Substitutions in a nanobody against a bacterial clan AA aspartic protease

The target was a clan AA aspartic protease from bacteria: MISGSVRNREAIIEIEVSAPGQPPQQVAAVIDTGYNGYLTLPGQLVTALRLPFVGHRRGTLADGSVTRLDVYLATVPWHGHPKEVLISQAAGAPLIGMSLLDGSRMTVDVVDGGDVTIDELP

The starting nanobody, numbered sequentially rather than by an antibody scheme: QVQLQESGGGLVQAGGSLRLSCAASEHTSSIDNMGWFRQAPGKEREFVAAILLGEDFRYYADSVKGRFTISRDNAKRTQYLQMSSLKPEDTAVYYCAAQRRGSFFRRASEYDYWGQGTQVTVSS

Predicted structure:
């Protein structure tokens, strides 16, 4: 069971993110069901984690314009097992998207300090 | 129960091109990733390329990056591997594979469905 809490009207969990041959780091990430990718990280974290670059993808900015986002590869423990995930570099808080949540049941008590739980579907 | 069938292998001279096809027996929305692997005589099966369907993202092994292109025609339930600038070290049996909810898209052991393989031989 993965758990976290609601703060400032955001559902936040802590995840471990690592690159090959590097120690993992704890990352607080906001769950964003409107994001269809795996995980976004700001450039400072991508650099600090020494994540390997693996390509580009298209992204839409807040003003609606389309841009290229740099994509990196990381490993995240998810439901007790390591999982390879694509990291899209984007400014702002780390975001967890629907690709990482796939196969999970998420329960959120939407109040300050409310519980966030993520369970694996059978 | 997805059955995968490769075609398009053959003998080609170094510097040449081939296009491999992989047709799926049925549509399924439970597949996360489609991949290509290859196995040369006396070697372990190695990762070549994959399409991560949820991200619509194409990933390539370093040894083939810039020379191989993976693509998919959803209407035909077929994926393709366009191989260009072929080298003798590309000689292998090429396998198409599909992965349901795997954790590692580059690991052959994480793939659930496999084709029978198609031989590619690159002569010098």
């Amino acid at each position: 069971m993965i758990s976290g809490s609601v703060r400032n009207r955001e559902a936040i969990i802590e995840i471990e993110v690592s690159a090959p041959g590097q120690p993992p780091q704890q990352v607080a990430a906001v769950i964003d069901t409107g994001y269809n990718g795996y995980l976004t990280l700001p450039g400072q974290l991508v650099t600090a984690l020494r994540l390997p670059f693996v390509g580009h993808r298209r992204g839409t900015l807040a003003d609606g314009s389309v841009t290229r986002l740099d994509v990196y590869l990381a490993t995240v423990p998810w439901h007790g097992h390591p999982k390879e995930v694509l990291i899209s570099q984007a400014a702002g808080a780390p975001l967890i998207g629907m690709s990482l949540l796939d196969g999970s049941r998420m329960t959120v008590d939407v109040v300050d300090g409310g519980d966030v739980t993520i369970d694996e579907l059978p | 129960q997805v059955q995968l069938q490769e075609s398009g292998g053959g003998l080609v001279q170094a510097g040449g091109s081939l296009r491999l096809s992989c047709a799926a027996s049925e549509h399924t929305s439970s597949i996360d990733n489609m991949g290509w692997f290859r196995q040369a005589p006396g070697k372990e099966r190695e990762f070549v390329a994959a399409i991560l369907l949820g991200e619509d993202f194409r990933y390539y092994a370093d040894s083939v990056k810039g020379r191989f292109t993976i693509s998919r025609d959803n209407a035909k339930r077929t994926q393709y591997l366009q191989m260009s600038s072929l080298k003798p070290e590309d000689t292998a049996v090429y396998y198409c594979a599909a992965q349901r909810r795997g954790s590692f898209f580059r690991r052959a052991s994480e793939y659930d469905y496999w084709g029978q393989g198609t031989q590619v031989t690159v002569s010098s």

All structures and binding effects described here were computed, not measured, and experiments might show something different.

1. The first mutant carried L52->F in CDR2, where the leucine lay against target L86. The substitution was predicted to improve binding. The phenylalanine kept that contact and also reached target Y38, while binder D32 gained packing and a hydrogen bond with the same tyrosine and moved away from the like charge of target D102. The larger ring probably filled this space better. The mutant became the parent, the design on which further substitutions were made.

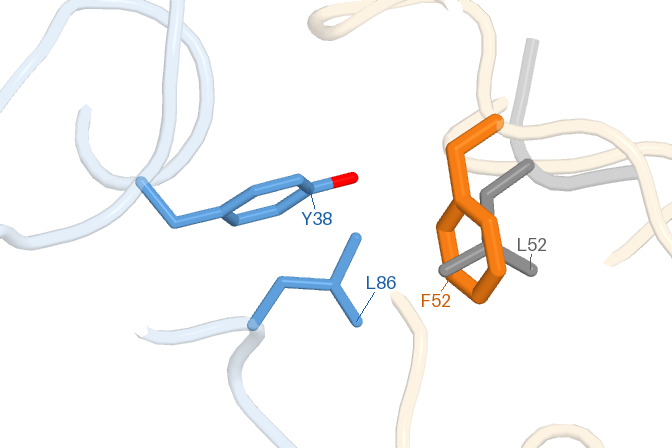
L52->F beside target Y38 and L86, with the old side chain in gray, the new one in orange and target residues in blue. Throughout, dashed lines are the polar contacts of just the one model drawn; the text counts only contacts that most of the models share.

2. F52->S and E55->D in CDR2 were combined with F105->I in CDR3. In the parent, F52 touched target Y38 and L86, and F105 touched target L73 and E84. E55 lay against target G37, Y38, R57 and L86, with hydrogen bonds to partners including target Y35 and S88. Together the substitutions were predicted to impair binding severely. The complex could not be modelled reliably, so the loss could not be traced to any one of the three smaller side chains.

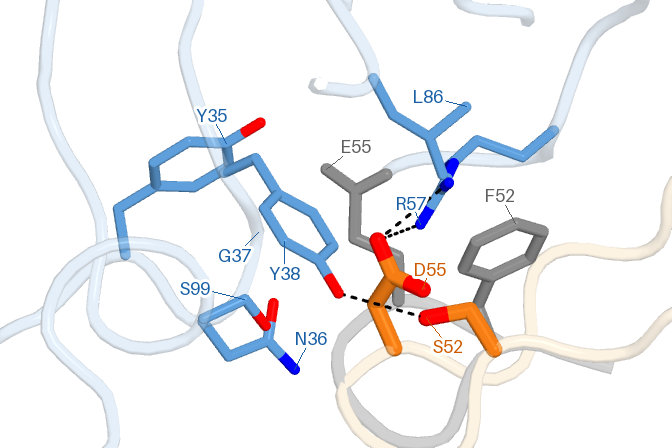
E55->D and F52->S among target Y35, N36, G37, Y38, R57, L86 and S99.

3. This mutant joined S29->R in CDR1 with D56->E and F57->H in CDR2. S29 and D56 only grazed target D102 and R58, respectively, whereas F57 covered target V54, G55, H56, V71 and L86. The prediction was for impaired binding. Neither R29 nor E56 held a lasting contact. The histidine touched target R57, V71 and L86 but left the stretch from V54 to H56. A smaller, more polar ring may have suited this largely nonpolar patch less well, although its effect was not isolated.

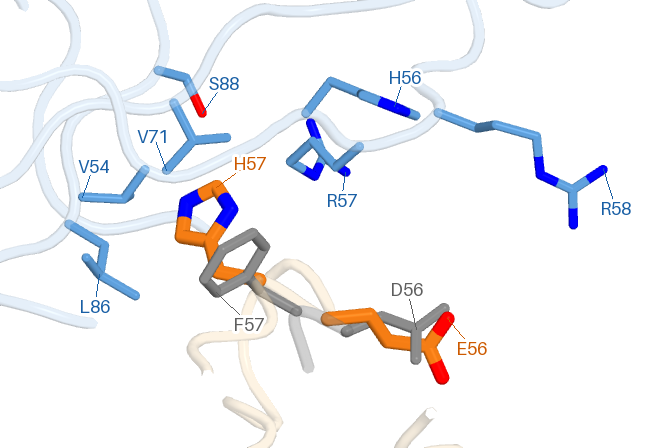
F57->H and D56->E with target V54, H56, R57, R58, V71, L86 and S88.

4. F52->I put a branched aliphatic side chain in place of the ring that rested on target Y38 and L86. It was predicted to impair binding. Isoleucine still touched both residues, but binder D32 lost its hold on target Y38 and again sat near the negative charge of target D102. The advantage of phenylalanine may therefore have come partly from how its shape arranged the neighboring side chains.

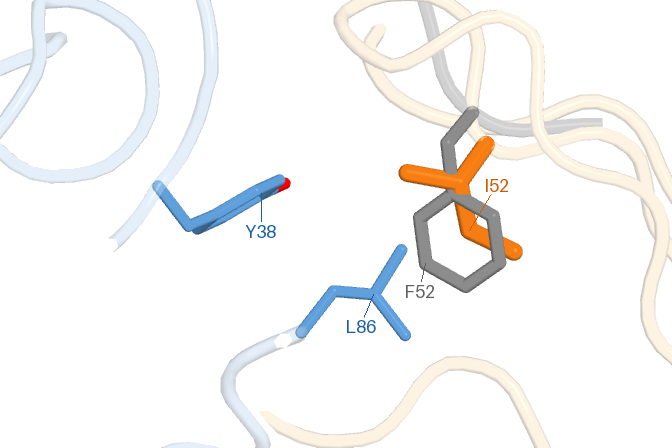
F52->I next to target Y38 and L86.

5. G54->L added a side chain at a CDR2 position whose backbone formed a hydrogen bond with target N36. Predicted binding improved, and the mutant became the parent. The leucine packed against N36 in place of that hydrogen bond, suggesting that covering this target loop was useful. The gain came even though binder D32 lost its packing on target Y38 and drew close to target D102.

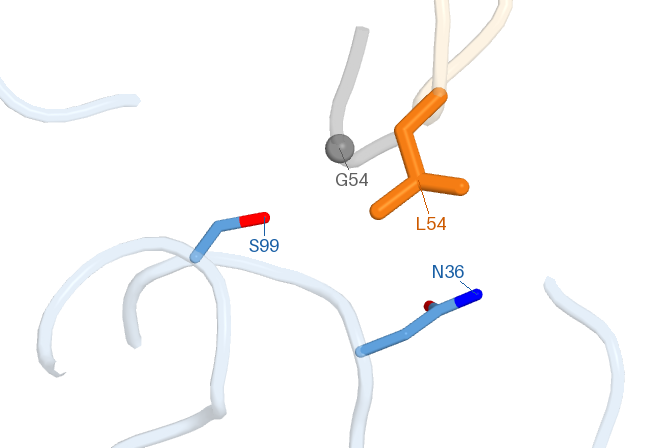
G54->L near target N36 and S99.

6. In CDR3, F104->H changed a ring that lay against target P82 and E84. This substitution was predicted to impair binding. Histidine kept the contact with E84 but no longer reached P82. Aromatic rings often stack well on proline, and losing that contact probably outweighed the gains elsewhere: a salt bridge from binder D32 to target K83, and renewed packing of binder F52 on target Y38.

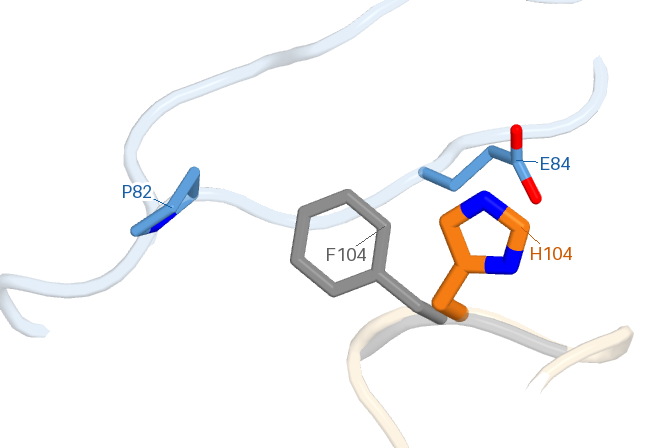
F104->H beside target P82 and E84.

7. F104->K replaced the same ring, on target P82 and E84, with a flexible, positively charged side chain. Binding was again predicted to be impaired. Lysine lay along E84 without forming a salt bridge and lost P82, while binder S103 lost its hydrogen bond to the backbone of that proline. Placing an opposite charge beside the glutamate apparently did not make up for these losses.

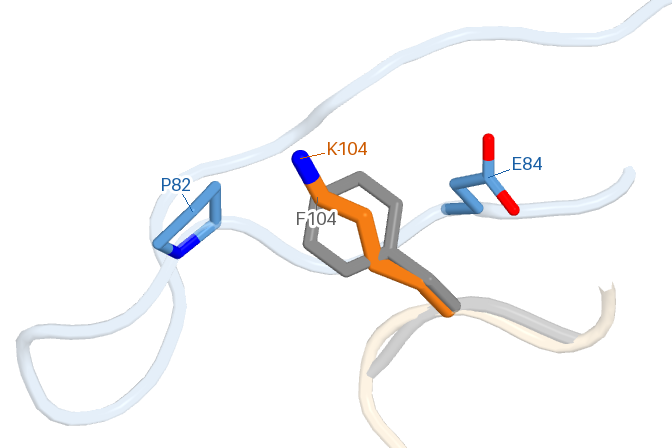
F104->K beside target P82 and E84.

8. F52->L and R58->L in CDR2 were made together with S103->P in CDR3. In this parent F52 touched target L86, binder R58 had no lasting partner on the target, and S103 hydrogen-bonded to the backbones of target P82 and E84. The combination was predicted to impair binding greatly, and no dependable bound arrangement emerged. Proline lacks an amide hydrogen and restricts the backbone, so it may have broken the main-chain pairing with E84, but the other substitutions could also have contributed.

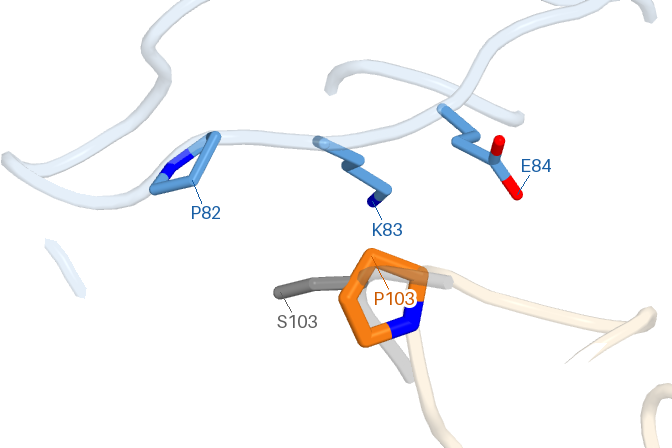
S103->P alongside target P82, K83 and E84.

9. L54->V shortened the binder side chain that rested on target N36. The change was predicted to improve binding, and it was carried forward. Valine touched the same residue, so the contacts did not explain the gain. One possibility was that a compact side chain covered N36 while giving up less freedom of movement.

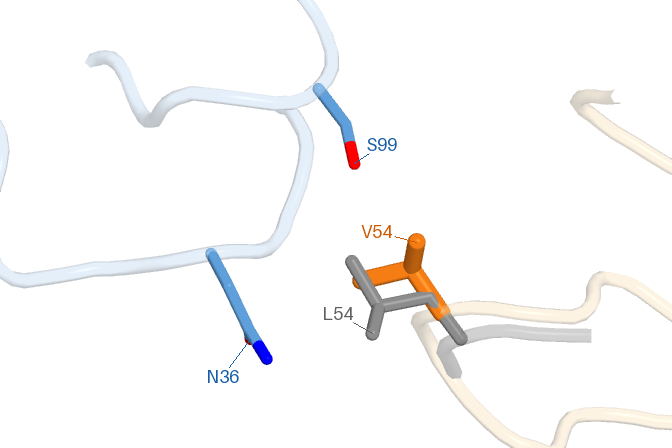
L54->V near target N36 and S99.

10. The next mutant combined E55->P, S103->G and R106->K. E55 packed against target G37, Y38 and L86 and hydrogen-bonded to target R57 and S99. S103 bonded to the backbones of target P82 and E84, and R106 formed a salt bridge with that glutamate. The set was predicted to impair binding. Proline touched target Y38, R57 and L86 without the hydrogen bonds, glycine kept only the pairing with E84, and lysine scarcely reached E84. Binder R101 also lost its salt bridge to target D102. The combined loss of polar contacts was a likely cause.

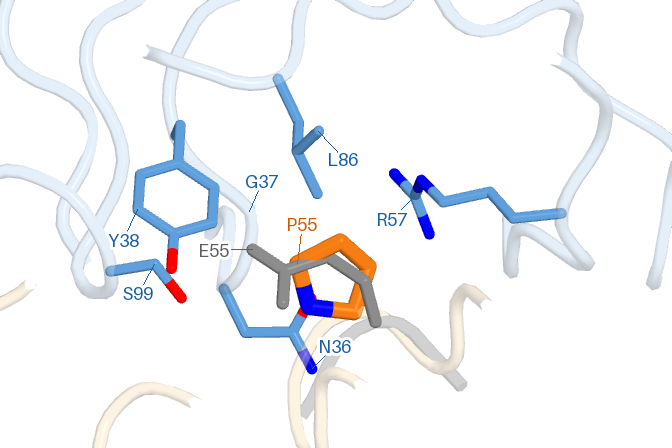
E55->P among target N36, G37, Y38, R57, L86 and S99.

11. F57->L altered only the CDR2 ring that spanned target V54, G55, H56, V71 and L86. Impaired binding was predicted. Leucine retained just G55 and V71, and the backbone of binder E55 lost its hydrogen bond to target R57. Hydrophobicity alone seemed insufficient here. Like the histidine in mutant 3, leucine did not cover the patch as phenylalanine had.

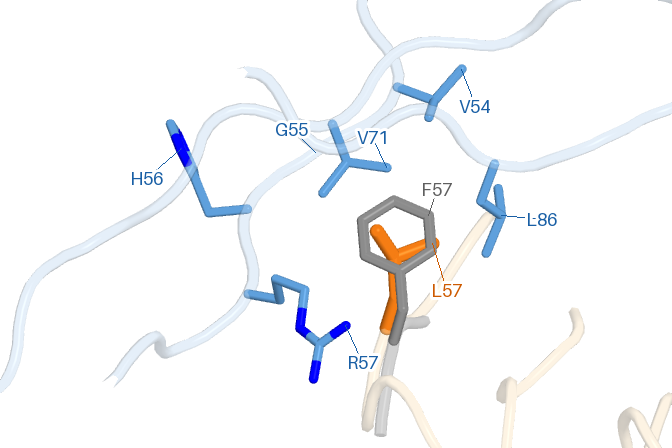
F57->L with target V54, G55, H56, R57, V71 and L86.

12. E55->D removed one methylene from the side chain that lay on target G37, Y38 and L86 and hydrogen-bonded to target S99. This was predicted to impair binding. Aspartate formed a salt bridge with target R57 and packed against it, but gave up the glutamate's contacts. Reach toward Y38 and L86 thus appeared to matter more than a new charge pair.

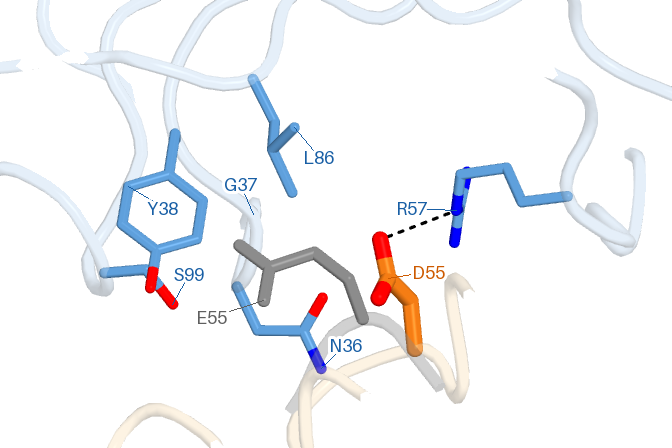
E55->D among target N36, G37, Y38, R57, L86 and S99.

13. R106->A replaced the CDR3 arginine that formed a salt bridge with target E84. The mutant was predicted to bind less well than the parent. Alanine hardly touched the glutamate, and a hydrogen bond gained between the backbone of binder F105 and E84 did not compensate. Because this substitution was made alone, it gave clearer support than mutant 10 for the value of the salt bridge.

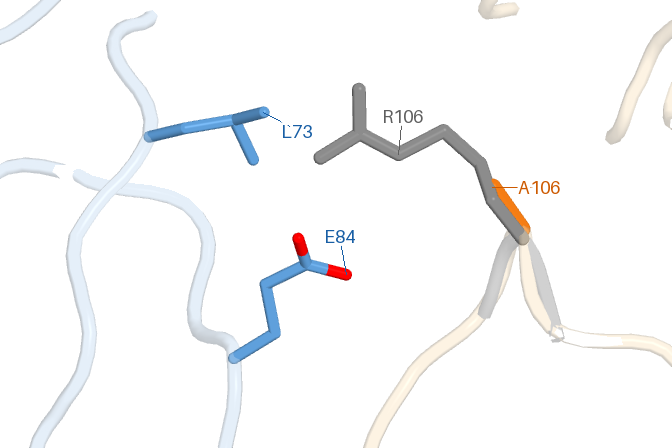
R106->A near target L73 and E84.

14. E55->M was combined with S103->Y and F104->S. In the parent, E55 contacted target G37, Y38, R57, L86 and S99, while S103 hydrogen-bonded to target P82 and E84 and F104 packed against them. The three substitutions were predicted to improve binding, and all passed into the new parent. Methionine lay against target Y38, R57, V71 and L86 and kept the backbone bond to R57. Tyrosine preserved the main-chain pairing with E84, packed against target H81 and K83, and hydrogen-bonded to target E120. Serine left P82 but formed a hydrogen bond to E84, which neither histidine nor lysine had done. The new contacts together probably outweighed the loss of the ring, though no single substitution could be credited.

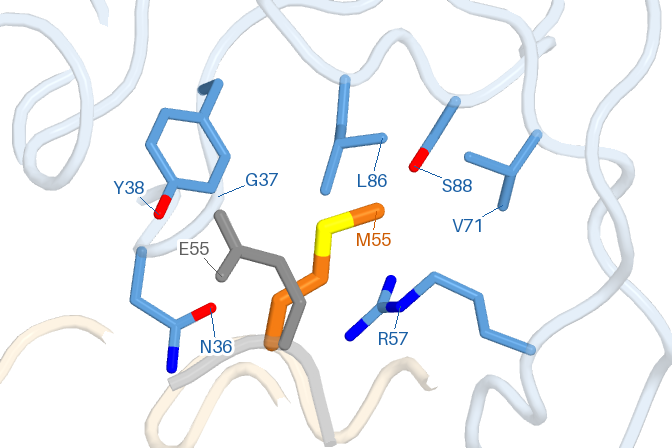
E55->M among target N36, G37, Y38, R57, V71, L86 and S88.

15. In CDR1, D32->M replaced an aspartate that hydrogen-bonded to target Y38. Predicted binding was essentially unchanged, and the parent was retained. Methionine packed against the tyrosine instead, while binder R101 lost its packing on target D102. The gains and losses appeared roughly to cancel.

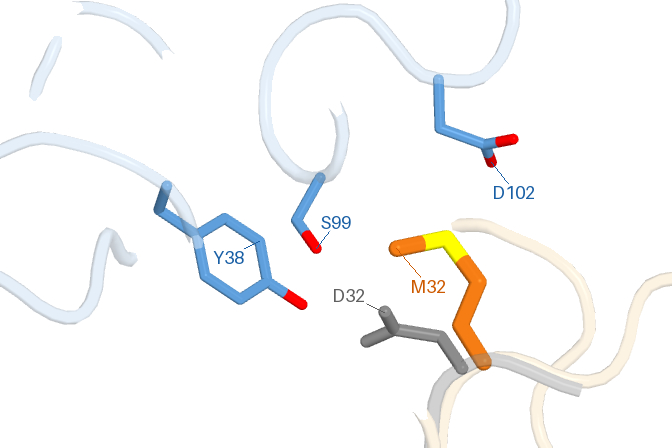
D32->M with target Y38, S99 and D102.

16. F105->N put a small amide in place of the CDR3 ring that lay on target L73, E84 and L86, at a position whose backbone also bonded to E84. It was predicted to impair binding severely. Asparagine made only glancing contact with E84. The effects spread, as binder M55 lost target V71 and binder Y103 lost its hydrogen bond to target E120. The phenylalanine probably anchored CDR3 on the target leucines, a surface poorly suited to a polar group.

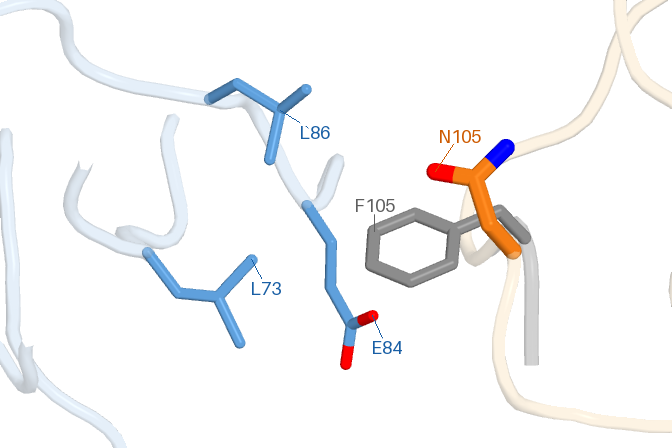
F105->N beside target L73, E84 and L86.

17. D56->N removed the charge from a CDR2 residue that only brushed target R57. The substitution was predicted to leave binding about the same and was not kept. Asparagine made no persistent contact, and although binder M55 slipped away from target V71, position 56 seemed to contribute little.

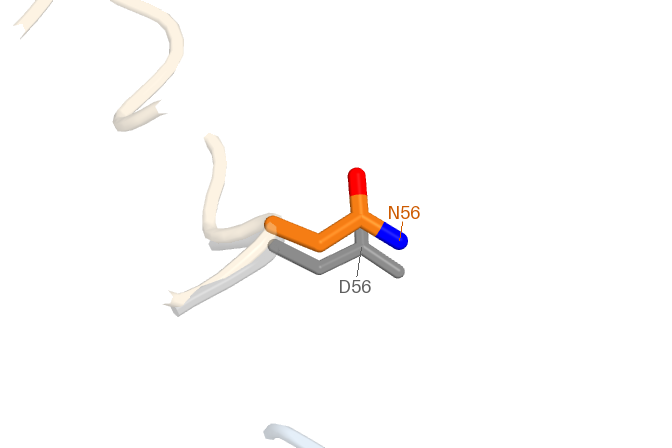
D56->N, with no target residue close enough to be drawn.

18. F105->A exchanged the ring on target L73, E84 and L86 for a methyl group. This was predicted to impair binding. Alanine scarcely touched E84, binder M55 again lost target V71, and binder D32 lost its hydrogen bond to target Y38. The result supported an anchoring role for the ring. The penalty was smaller than with asparagine, perhaps because alanine left the leucines uncovered without also placing a polar group near them.

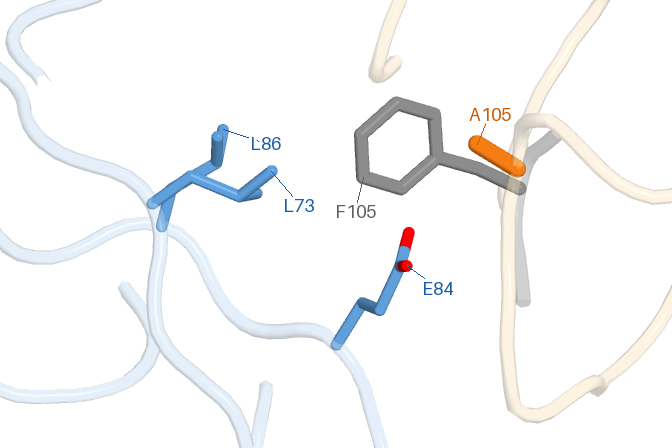
F105->A beside target L73, E84 and L86.

The best design overall was mutant 14: QVQLQESGGGLVQAGGSLRLSCAASEHTSSIDNMGWFRQAPGKEREFVAAIFLVMDFRYYADSVKGRFTISRDNAKRTQYLQMSSLKPEDTAVYYCAAQRRGYSFRRASEYDYWGQGTQVTVSS

It differed from the starting nanobody by L52->F, G54->V, E55->M, S103->Y and F104->S. It was predicted to bind far better than the start, and its interface was modelled with confidence.

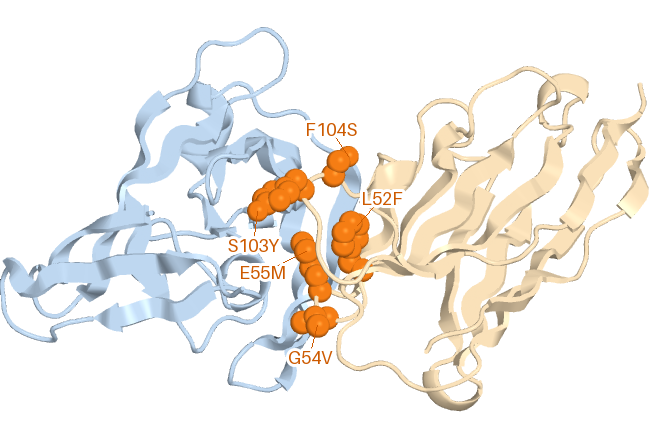
The final complex, with the target in pale blue, the binder in pale orange and the side chains that differ from the start as orange spheres.

Taken together, the predictions favored a binder that covered the target surface around Y38, V71, L73 and L86 with large nonpolar side chains. Phenylalanine was preferred at binder positions 52, 57 and 105, and each single replacement of these rings weakened predicted binding. Position 55 favored a side chain long enough to reach target Y38 and L86, with methionine present in the best combination. At binder position 54, a compact valine against target N36 did better than leucine, which did better than glycine.

Beside this surface, the predictions favored a CDR3 that paired its backbone with target E84 at position 103 and offered the same glutamate an arginine from position 106. Binder R101 supplied a further salt bridge, to target D102, although it was never varied. Binder Y103 and S104 were supported only together with M55, while the single changes at positions 32 and 56 made little difference. The predictions argued against shrinking the three phenylalanines or making them polar, shortening position 55 to aspartate, placing histidine or lysine at 104, and removing R106. Less certainly, because they appeared only in combinations, proline at 55 and proline or glycine at 103 were also disfavored.